Q: What surface does this minibinder cover on its target, a glutaredoxin family protein from Microbacteriaceae?

Target sequence: MTADTGVTVEAPAITVTIFSKNDCTNCTNTEKQLDRRGVPYREINVQEDTAPREEFGGRTPFEHVVETYGRQMPVVVVNDHARIDWWAGARIDKMLDLVKQFDEVGQLIPEDQRVAR

Starting binder: NPLPRPKTASEFARAIVDFLDRHPGVSLAERREIFDRFRARAPGLSDAVLRQFERALELSDEDYREQLRAIANEDPDNADFDNFEVLRRRLQ

A model of the two together, with the target as the first chain:
Amino acid sequence: MTADTGVTVEAPAITVTIFSKNDCTNCTNTEKQLDRRGVPYREINVQEDTAPREEFGGRTPFEHVVETYGRQMPVVVVNDHARIDWWAGARIDKMLDLVKQFDEVGQLIPEDQRVAR
Amino acid sequence: NPLPRPKTASEFARAIVDFLDRHPGVSLAERREIFDRFRARAPGLSDAVLRQFERALELSDEDYREQLRAIANEDPDNADFDNFEVLRRRLQ
């Protein structure tokens, strides 16, 4: 089992989760920048995605975010399989650093496959 | 008129956005000079806050204005998010 040994040299995909809410300009602006620059992410709107989830220990996305990170949106969580890093609110510096992180490991979506925004 | 003396990230963003709105012909090259002028009059802002705005200079003109306006208008208490009754009804 390769996951237990950690011997593969292939970099696992960096995962990005954006927790958002309705009418959130900072959420939309962050997502627009990531889309334009080719960073893949999933979005969980805590006001619309209200069912408890196993990945959150049986808590809803809202409960998970408030208890783990805080109430300022967006909350962006980055898992590169060595650590989990995160930020809240409008953080242009963190957003640009994330793009660079993806670029350094070759995981940006190619320009001709990116969502236009 | 003396330049504004912002004390928070939101006030700093507002000062720059208001200046740009009054001077719509400002080029990307001029954005650095504007940042430096407002930074010089904002000694109370932390280096972390100022670094965010310095990194913002890397954005296109449209994105720069859009991002700074969002920061200028940000509600730090995020009152809509604290509407517990709306979320409680959806969980029940």
């Amino acid at each position: 089992m390769t996951a237990d040994t950690g011997v593969t040299v292939e970099a696992p995909a960096i995962t990005v989760t954006i927790f958002s809410k309705n009418d959130c300009t900072n959420c939309t602006n962050t997502e627009k920048q990531l889309d334009r620059r080719g960073v893949p992410y999933r979005e969980i709107n805590v006001q619309e995605d209200t069912a408890p989830r196993e990945e959150f220990g049986g808590r809803t996305p809202f409960e998970h975010v408030v208890e783990t990170y805080g109430r300022q949106m967006p909350v962006v969580v980055v898992n590169d399989h060595a650590r989990i890093d995160w930020w809240a609110g409008a953080r242009i510096d963190k957003m640009l650093d994330l793009v660079k992180q993806f670029d350094e490991v070759g995981q940006l979506i190619p320009e001709d496959q990116r969502v236009a925004r | 008129n003396p330049l504004p003396r912002p004390k928070t990230a939101s006030e700093f963003a507002r000062a720059i956005v208001d200046f740009l709105d009054r001077h719509p012909g400002v080029s990307l090259a001029e954005r650095r000079e504007i940042f430096d002028r407002f930074r010089a009059r904002a000694p109370g802002l932390s280096d972390a806050v100022l670094r965010q705005f310095e990194r913002a200079l890397e954005l296109s003109d449209e994105d720069y204005r859009e991002q700074l306006r969002a920061i200028a208008n940000e509600d730090p208490d995020n009152a809509d998010f604290d509407n517990f009754e709306v979320l409680r009804r959806r969980l029940q």

A: It spans helices and loops. The binder's third helix lies against the target's Ile92 and Leu96, its fourth faces Lys32 and Arg36, and its fifth reaches Val46 and Phe62. All structures and binding effects here are computed, not measured.

Q: What happens when the binder's arginine 55 goes to lysine and leucine 59 to methionine?

A: Arg55 lies against the target's Asp93 and Leu96 and pairs with Asp97, while Leu59 touches Ile92. The mutant scores far below the starting design and has no reliable pose. Lysine keeps the charge, so side-chain shape may matter, at either position.

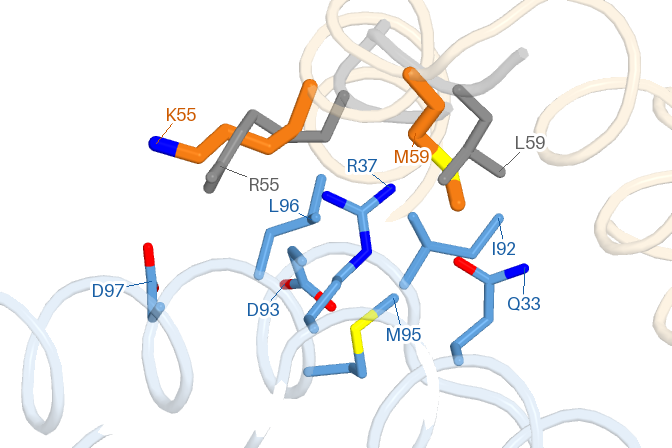
Arginine 55 to lysine and leucine 59 to methionine near the target's Ile92, Leu96 and Asp97, with old side chains gray, new ones orange and target residues blue. In every panel, a dashed line is a polar contact in that particular model; a bond that most other predictions lack is treated as absent in the text.

Q: And asparagine 78 to aspartate?

A: This loop residue hydrogen-bonds to the target's Lys21. The mutation is predicted to be harmless, and the starting design remains the running best. Asp78 forms a salt bridge with Lys21, perhaps an even trade of polar contacts.

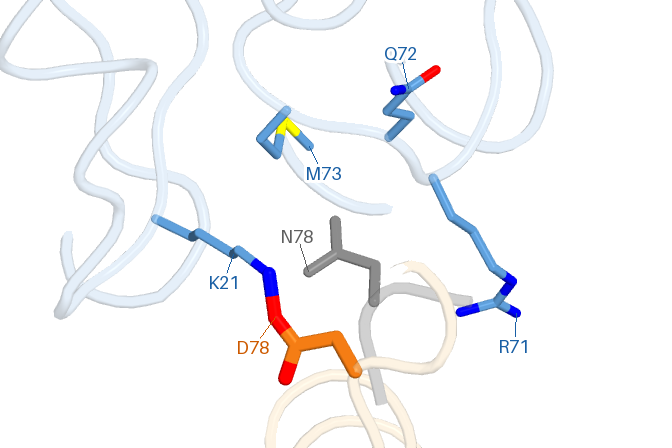
Asparagine 78 to aspartate beside the target's Lys21 and Arg71.

Q: What about glutamine 52 to methionine?

A: Gln52, in the third helix, touches the target's Arg91 and Ile92 and hydrogen-bonds to the Ile92 backbone. This mutant scores above the start and becomes the running best. Met52 loses that bond but also reaches Asp93, so broader packing may compensate.

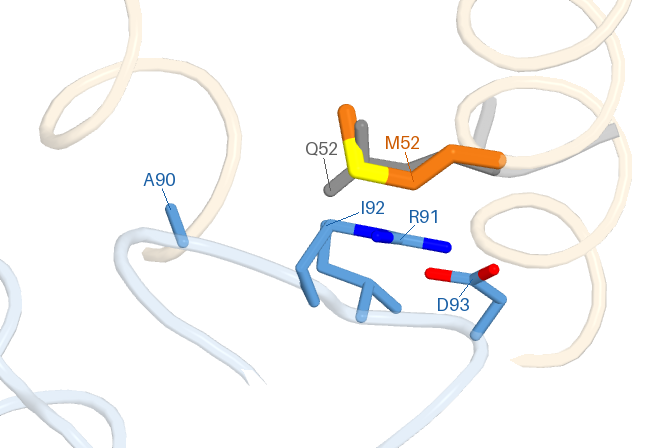
Glutamine 52 to methionine beside the target's Arg91, Ile92 and Asp93.

Q: Suppose methionine 52 then goes to asparagine, with arginine 88 to leucine.

A: Met52 covers the target's Arg91 through Asp93, while Arg88, in the fifth helix, has no lasting contact. The pair is expected to help greatly and is carried forward. In a shifted pose, Asn52 hydrogen-bonds to the target backbone at Ala90, Ile92 and Asp93, and Leu88 meets Phe62. A short amide plausibly suits exposed backbone, and leucine an aromatic ring, but their contributions cannot be separated.

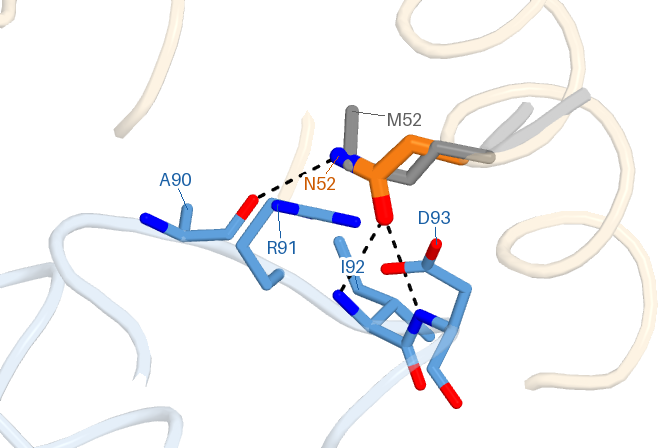
Methionine 52 to asparagine beside the target's Ala90 through Asp93.

Q: How about proline 4 to alanine, glutamine 67 to alanine and asparagine 78 to aspartate?

A: Pro4 has no steady partner, Gln67 bonds to the target's Asn26 and touches Ile92, and Asn78 bonds to Lys21 and the Arg71 backbone. Together the mutations are predicted to stabilize the complex, giving a new running best. Ala4 makes no lasting contact, Ala67 grazes Asn29 and Ile92, and Asp78 pairs with Lys21. The aspartate alone was neutral earlier, so the source of the gain is unclear.

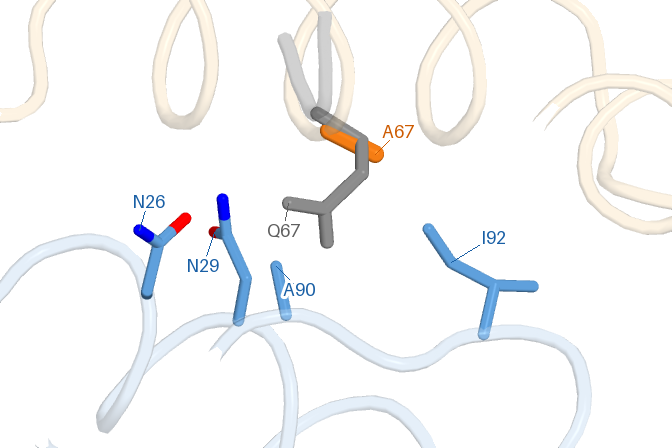
Glutamine 67 to alanine near the target's Asn26, Asn29 and Ile92.

Q: What does phenylalanine 84 to serine do?

A: Phe84, in the fifth helix, rests on the target's Val46, Gln47, Thr50 and Phe62. The mutant scores level with the running best and is not kept. Ser84 loses those contacts, suggesting that they contribute little.

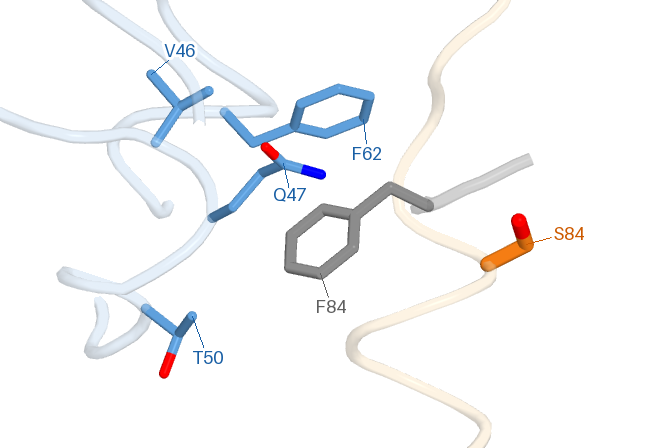
Phenylalanine 84 to serine near the target's Val46, Gln47, Thr50 and Phe62.

Q: And leucine 88 to methionine?

A: In the running best, Leu88 touches the target's Thr50 and Thr60. The swap is expected neither to help nor to hurt, so leucine stays. Met88 only brushes Thr50, while the binder's Gln92 gains a hydrogen bond to the target's Glu63, possibly offsetting the loss.

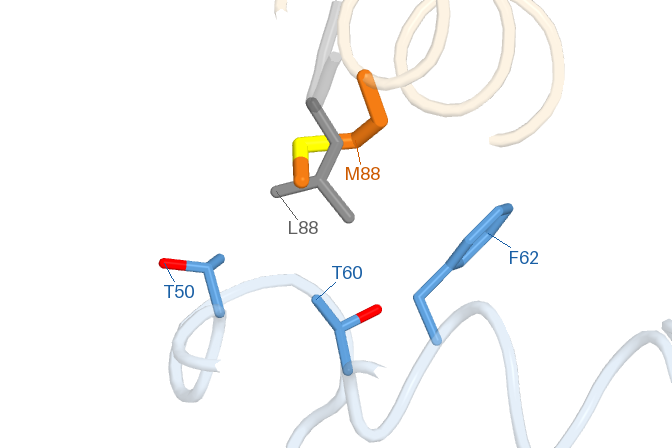
Leucine 88 to methionine near the target's Thr50, Thr60 and Phe62.

Q: What comes of alanine 70 to lysine with glutamine 92 to arginine?

A: Ala70, in the fourth helix, sits against the target's Thr25, and the terminal Gln92 skims Thr50, Pro52 and Thr60. This combination is predicted to be very harmful, leaving no dependable pose. Lysine may crowd Thr25, though the arginine could also be responsible.

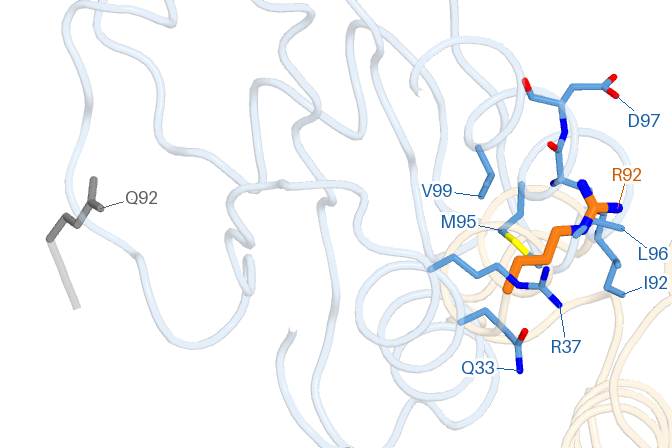
Glutamine 92 to arginine, overlaid on the earlier design's pose, with the target's Arg37, Leu96 and Val99.

Q: What about alanine 70 to leucine alone?

A: Alanine's methyl group meets the target's Thr25. With leucine, the design scores far below the running best. Leu70 touches both Thr25 and Asn29, but the binder's Ile71 loses the target's Ala90, as though the extra bulk disturbs the helix's seating.

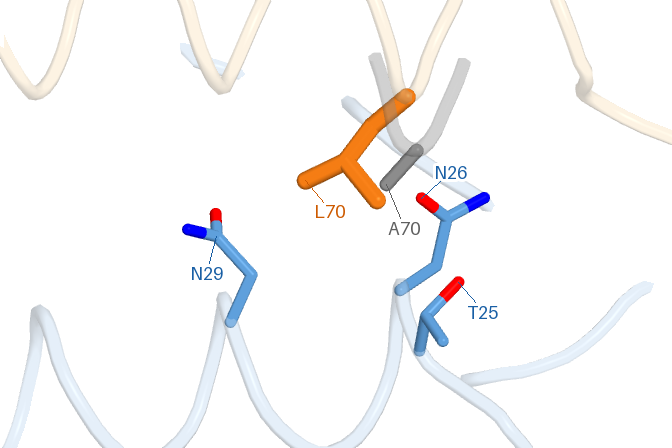
Alanine 70 to leucine beside the target's Thr25, Asn26 and Asn29.

Q: Take asparagine 52 to arginine, phenylalanine 81 to tyrosine and leucine 88 to arginine.

A: Asn52 bonds to the target backbone, Phe81 nestles among Lys21, Val46, Gln47, Phe62, Arg71 and Met73, and Leu88 touches Thr50 and Thr60. The set is predicted to destabilize the complex severely, and no trustworthy pose emerges. Arginine may fit poorly beside the target's Arg91, or tyrosine's hydroxyl may lack room.

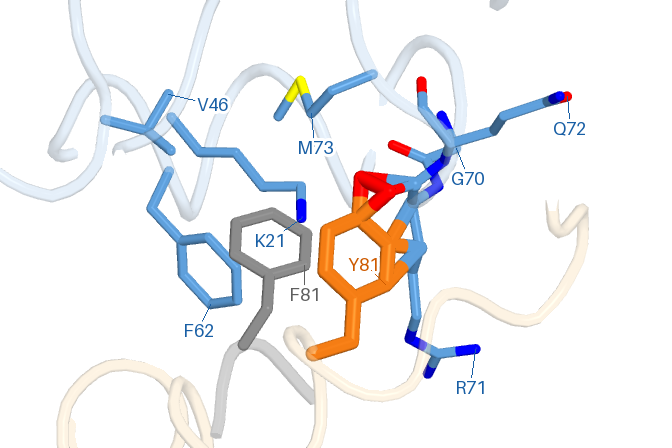
Phenylalanine 81 to tyrosine among the target's Lys21, Val46, Phe62, Arg71 and Met73.

Q: And asparagine 52 to glutamine, glutamate 66 to aspartate and phenylalanine 81 to tyrosine?

A: Asn52 and Phe81 hold the contacts just described, and Glu66 pairs with the target's Lys32. These mutations are expected to hurt and are dropped. The pose moves: Gln52 loses the bond to the target's Asp93, Asp66 pairs with both Lys32 and Arg36, and Tyr81 merely grazes Arg71. Lost aromatic packing is a likely cause, though it is not isolated.

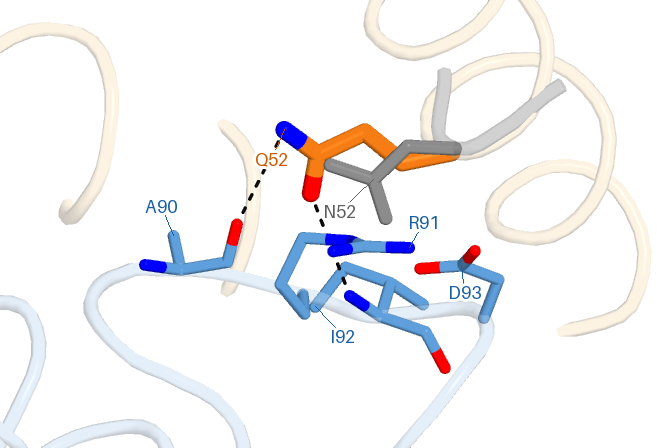
Asparagine 52 to glutamine beside the target's Ala90 through Asp93.

Q: How does phenylalanine 84 to methionine fare?

A: The ring covers the target's Val46, Gln47, Thr50 and Phe62. Replacing it is predicted to be harmless, and the running best stands. Met84 retains only Gln47 and Phe62, which, like the serine result, suggests a tolerant position.

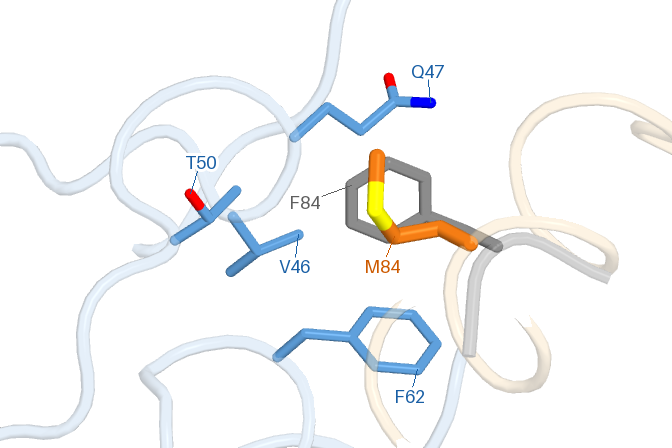
Phenylalanine 84 to methionine near the target's Gln47 and Phe62.

Q: What about arginine 55 to histidine, alanine 56 to tyrosine and leucine 59 to tryptophan?

A: Arg55 pairs with the target's Asp97, while Ala56 and Leu59 both touch Ile92. The mutant scores far below the running best, with no credible pose. Large rings may overcrowd Ile92, and histidine is unlikely to preserve the salt bridge.

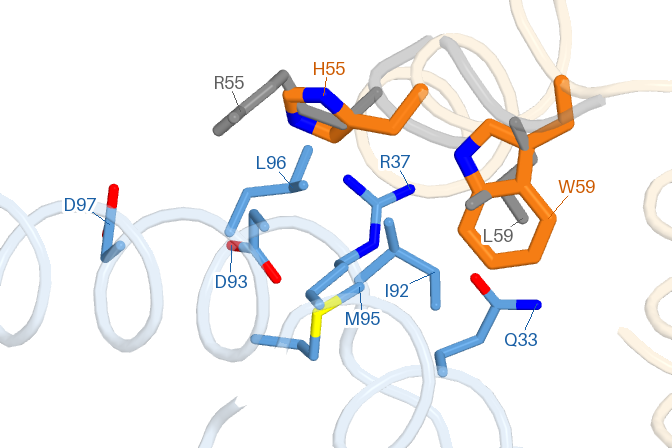
Arginine 55 to histidine and leucine 59 to tryptophan near the target's Ile92, Leu96 and Asp97.

Q: And isoleucine 71 to alanine with aspartate 82 to alanine?

A: Ile71 leans on the target's Ala90, and Asp82 lightly touches Arg71. The pair is predicted to be harmful. Ala71 only skims Asn26, Ala82 has no steady partner, and the binder's Arg89 ends up near the target's Arg71. Lost packing or charge repulsion could explain it.

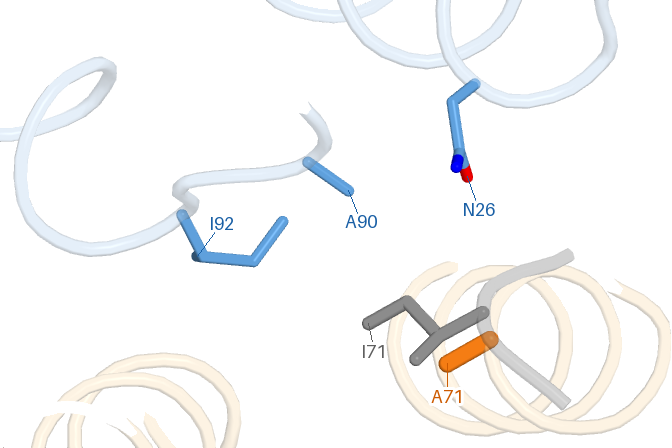
Isoleucine 71 to alanine near the target's Asn26, Ala90 and Ile92.

Q: What does alanine 70 to proline do?

A: Ala70 meets the target's Thr25 from within a helix. Proline is expected to hurt badly. It still touches Thr25, but the pose shifts, Asp78 loses the target's Lys21, and Phe81 loses Val46 and Gln47. Lacking a backbone amide hydrogen, proline probably distorts the helix.

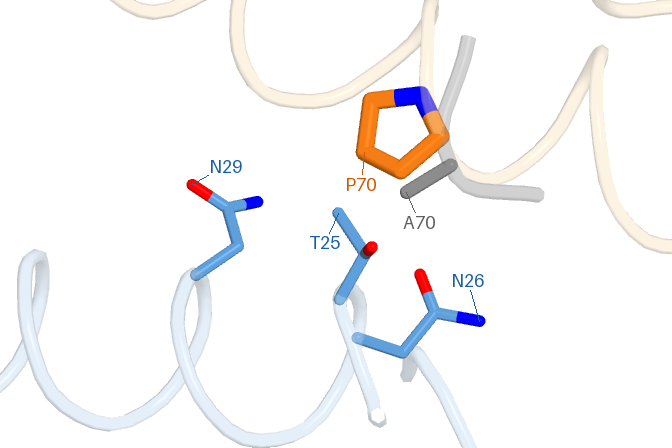
Alanine 70 to proline beside the target's Thr25, Asn26 and Asn29.

Q: And aspartate 63 to histidine with leucine 88 to serine?

A: Asp63, in the fourth helix, bonds to the target's Gln33 and pairs with Arg36, while Leu88 touches Thr50 and Thr60. This mutant scores far below the running best. In an altered pose, His63 hydrogen-bonds to Arg36 without a salt bridge, Ser88 has no lasting contact, and Phe81 loses the target's Lys21 and Gln47. Either lost charge or lost packing may be the cause.

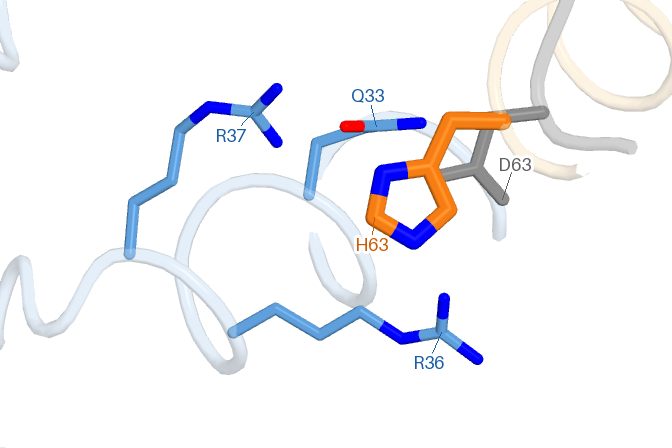
Aspartate 63 to histidine beside the target's Gln33, Arg36 and Arg37.

Q: Which design comes out best overall?

A: The one carrying Ala4, Asn52, Ala67, Asp78 and Leu88. It scores far above the start, and its interface is predicted with confidence.

Final binder: NPLARPKTASEFARAIVDFLDRHPGVSLAERREIFDRFRARAPGLSDAVLRNFERALELSDEDYREALRAIANEDPDDADFDNFEVLLRRLQ

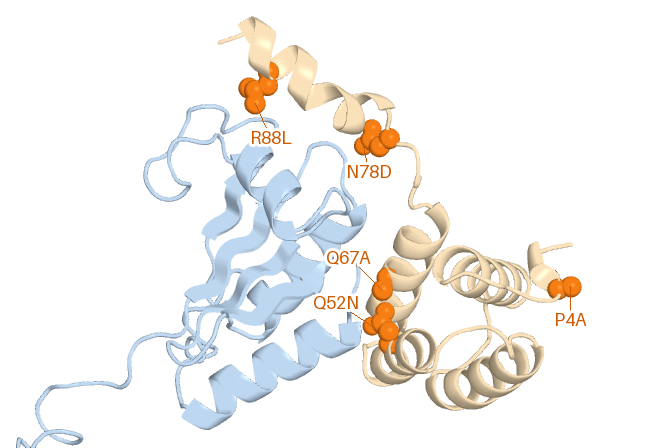
The final complex, with the target pale blue, the binder pale orange and side chains that differ from the start as orange spheres.

Q: What does this target want from a binder?

A: The predictions favor a short amide at binder position 52 against the target backbone around Ile92, with Ala56, Leu59 and Ile71 supplying nonpolar contact nearby. They favor Phe81 in the pocket by the target's Phe62 and Met73, and leucine or methionine at 88. Charges are complementary: the binder's Arg55 faces Asp97, and its Asp63, Glu66 and Asp78 face Arg36, Lys32 and Lys21. Much of this rests on combined mutations, so individual roles are inferred.

Position 84 appears forgiving, whereas 70 favors a small, helix-friendly alanine. The clearest things to avoid are bulk or proline at 70; more tentatively, avoid tyrosine at 81, large rings at 56 and 59, and replacing Arg55 or Asp63.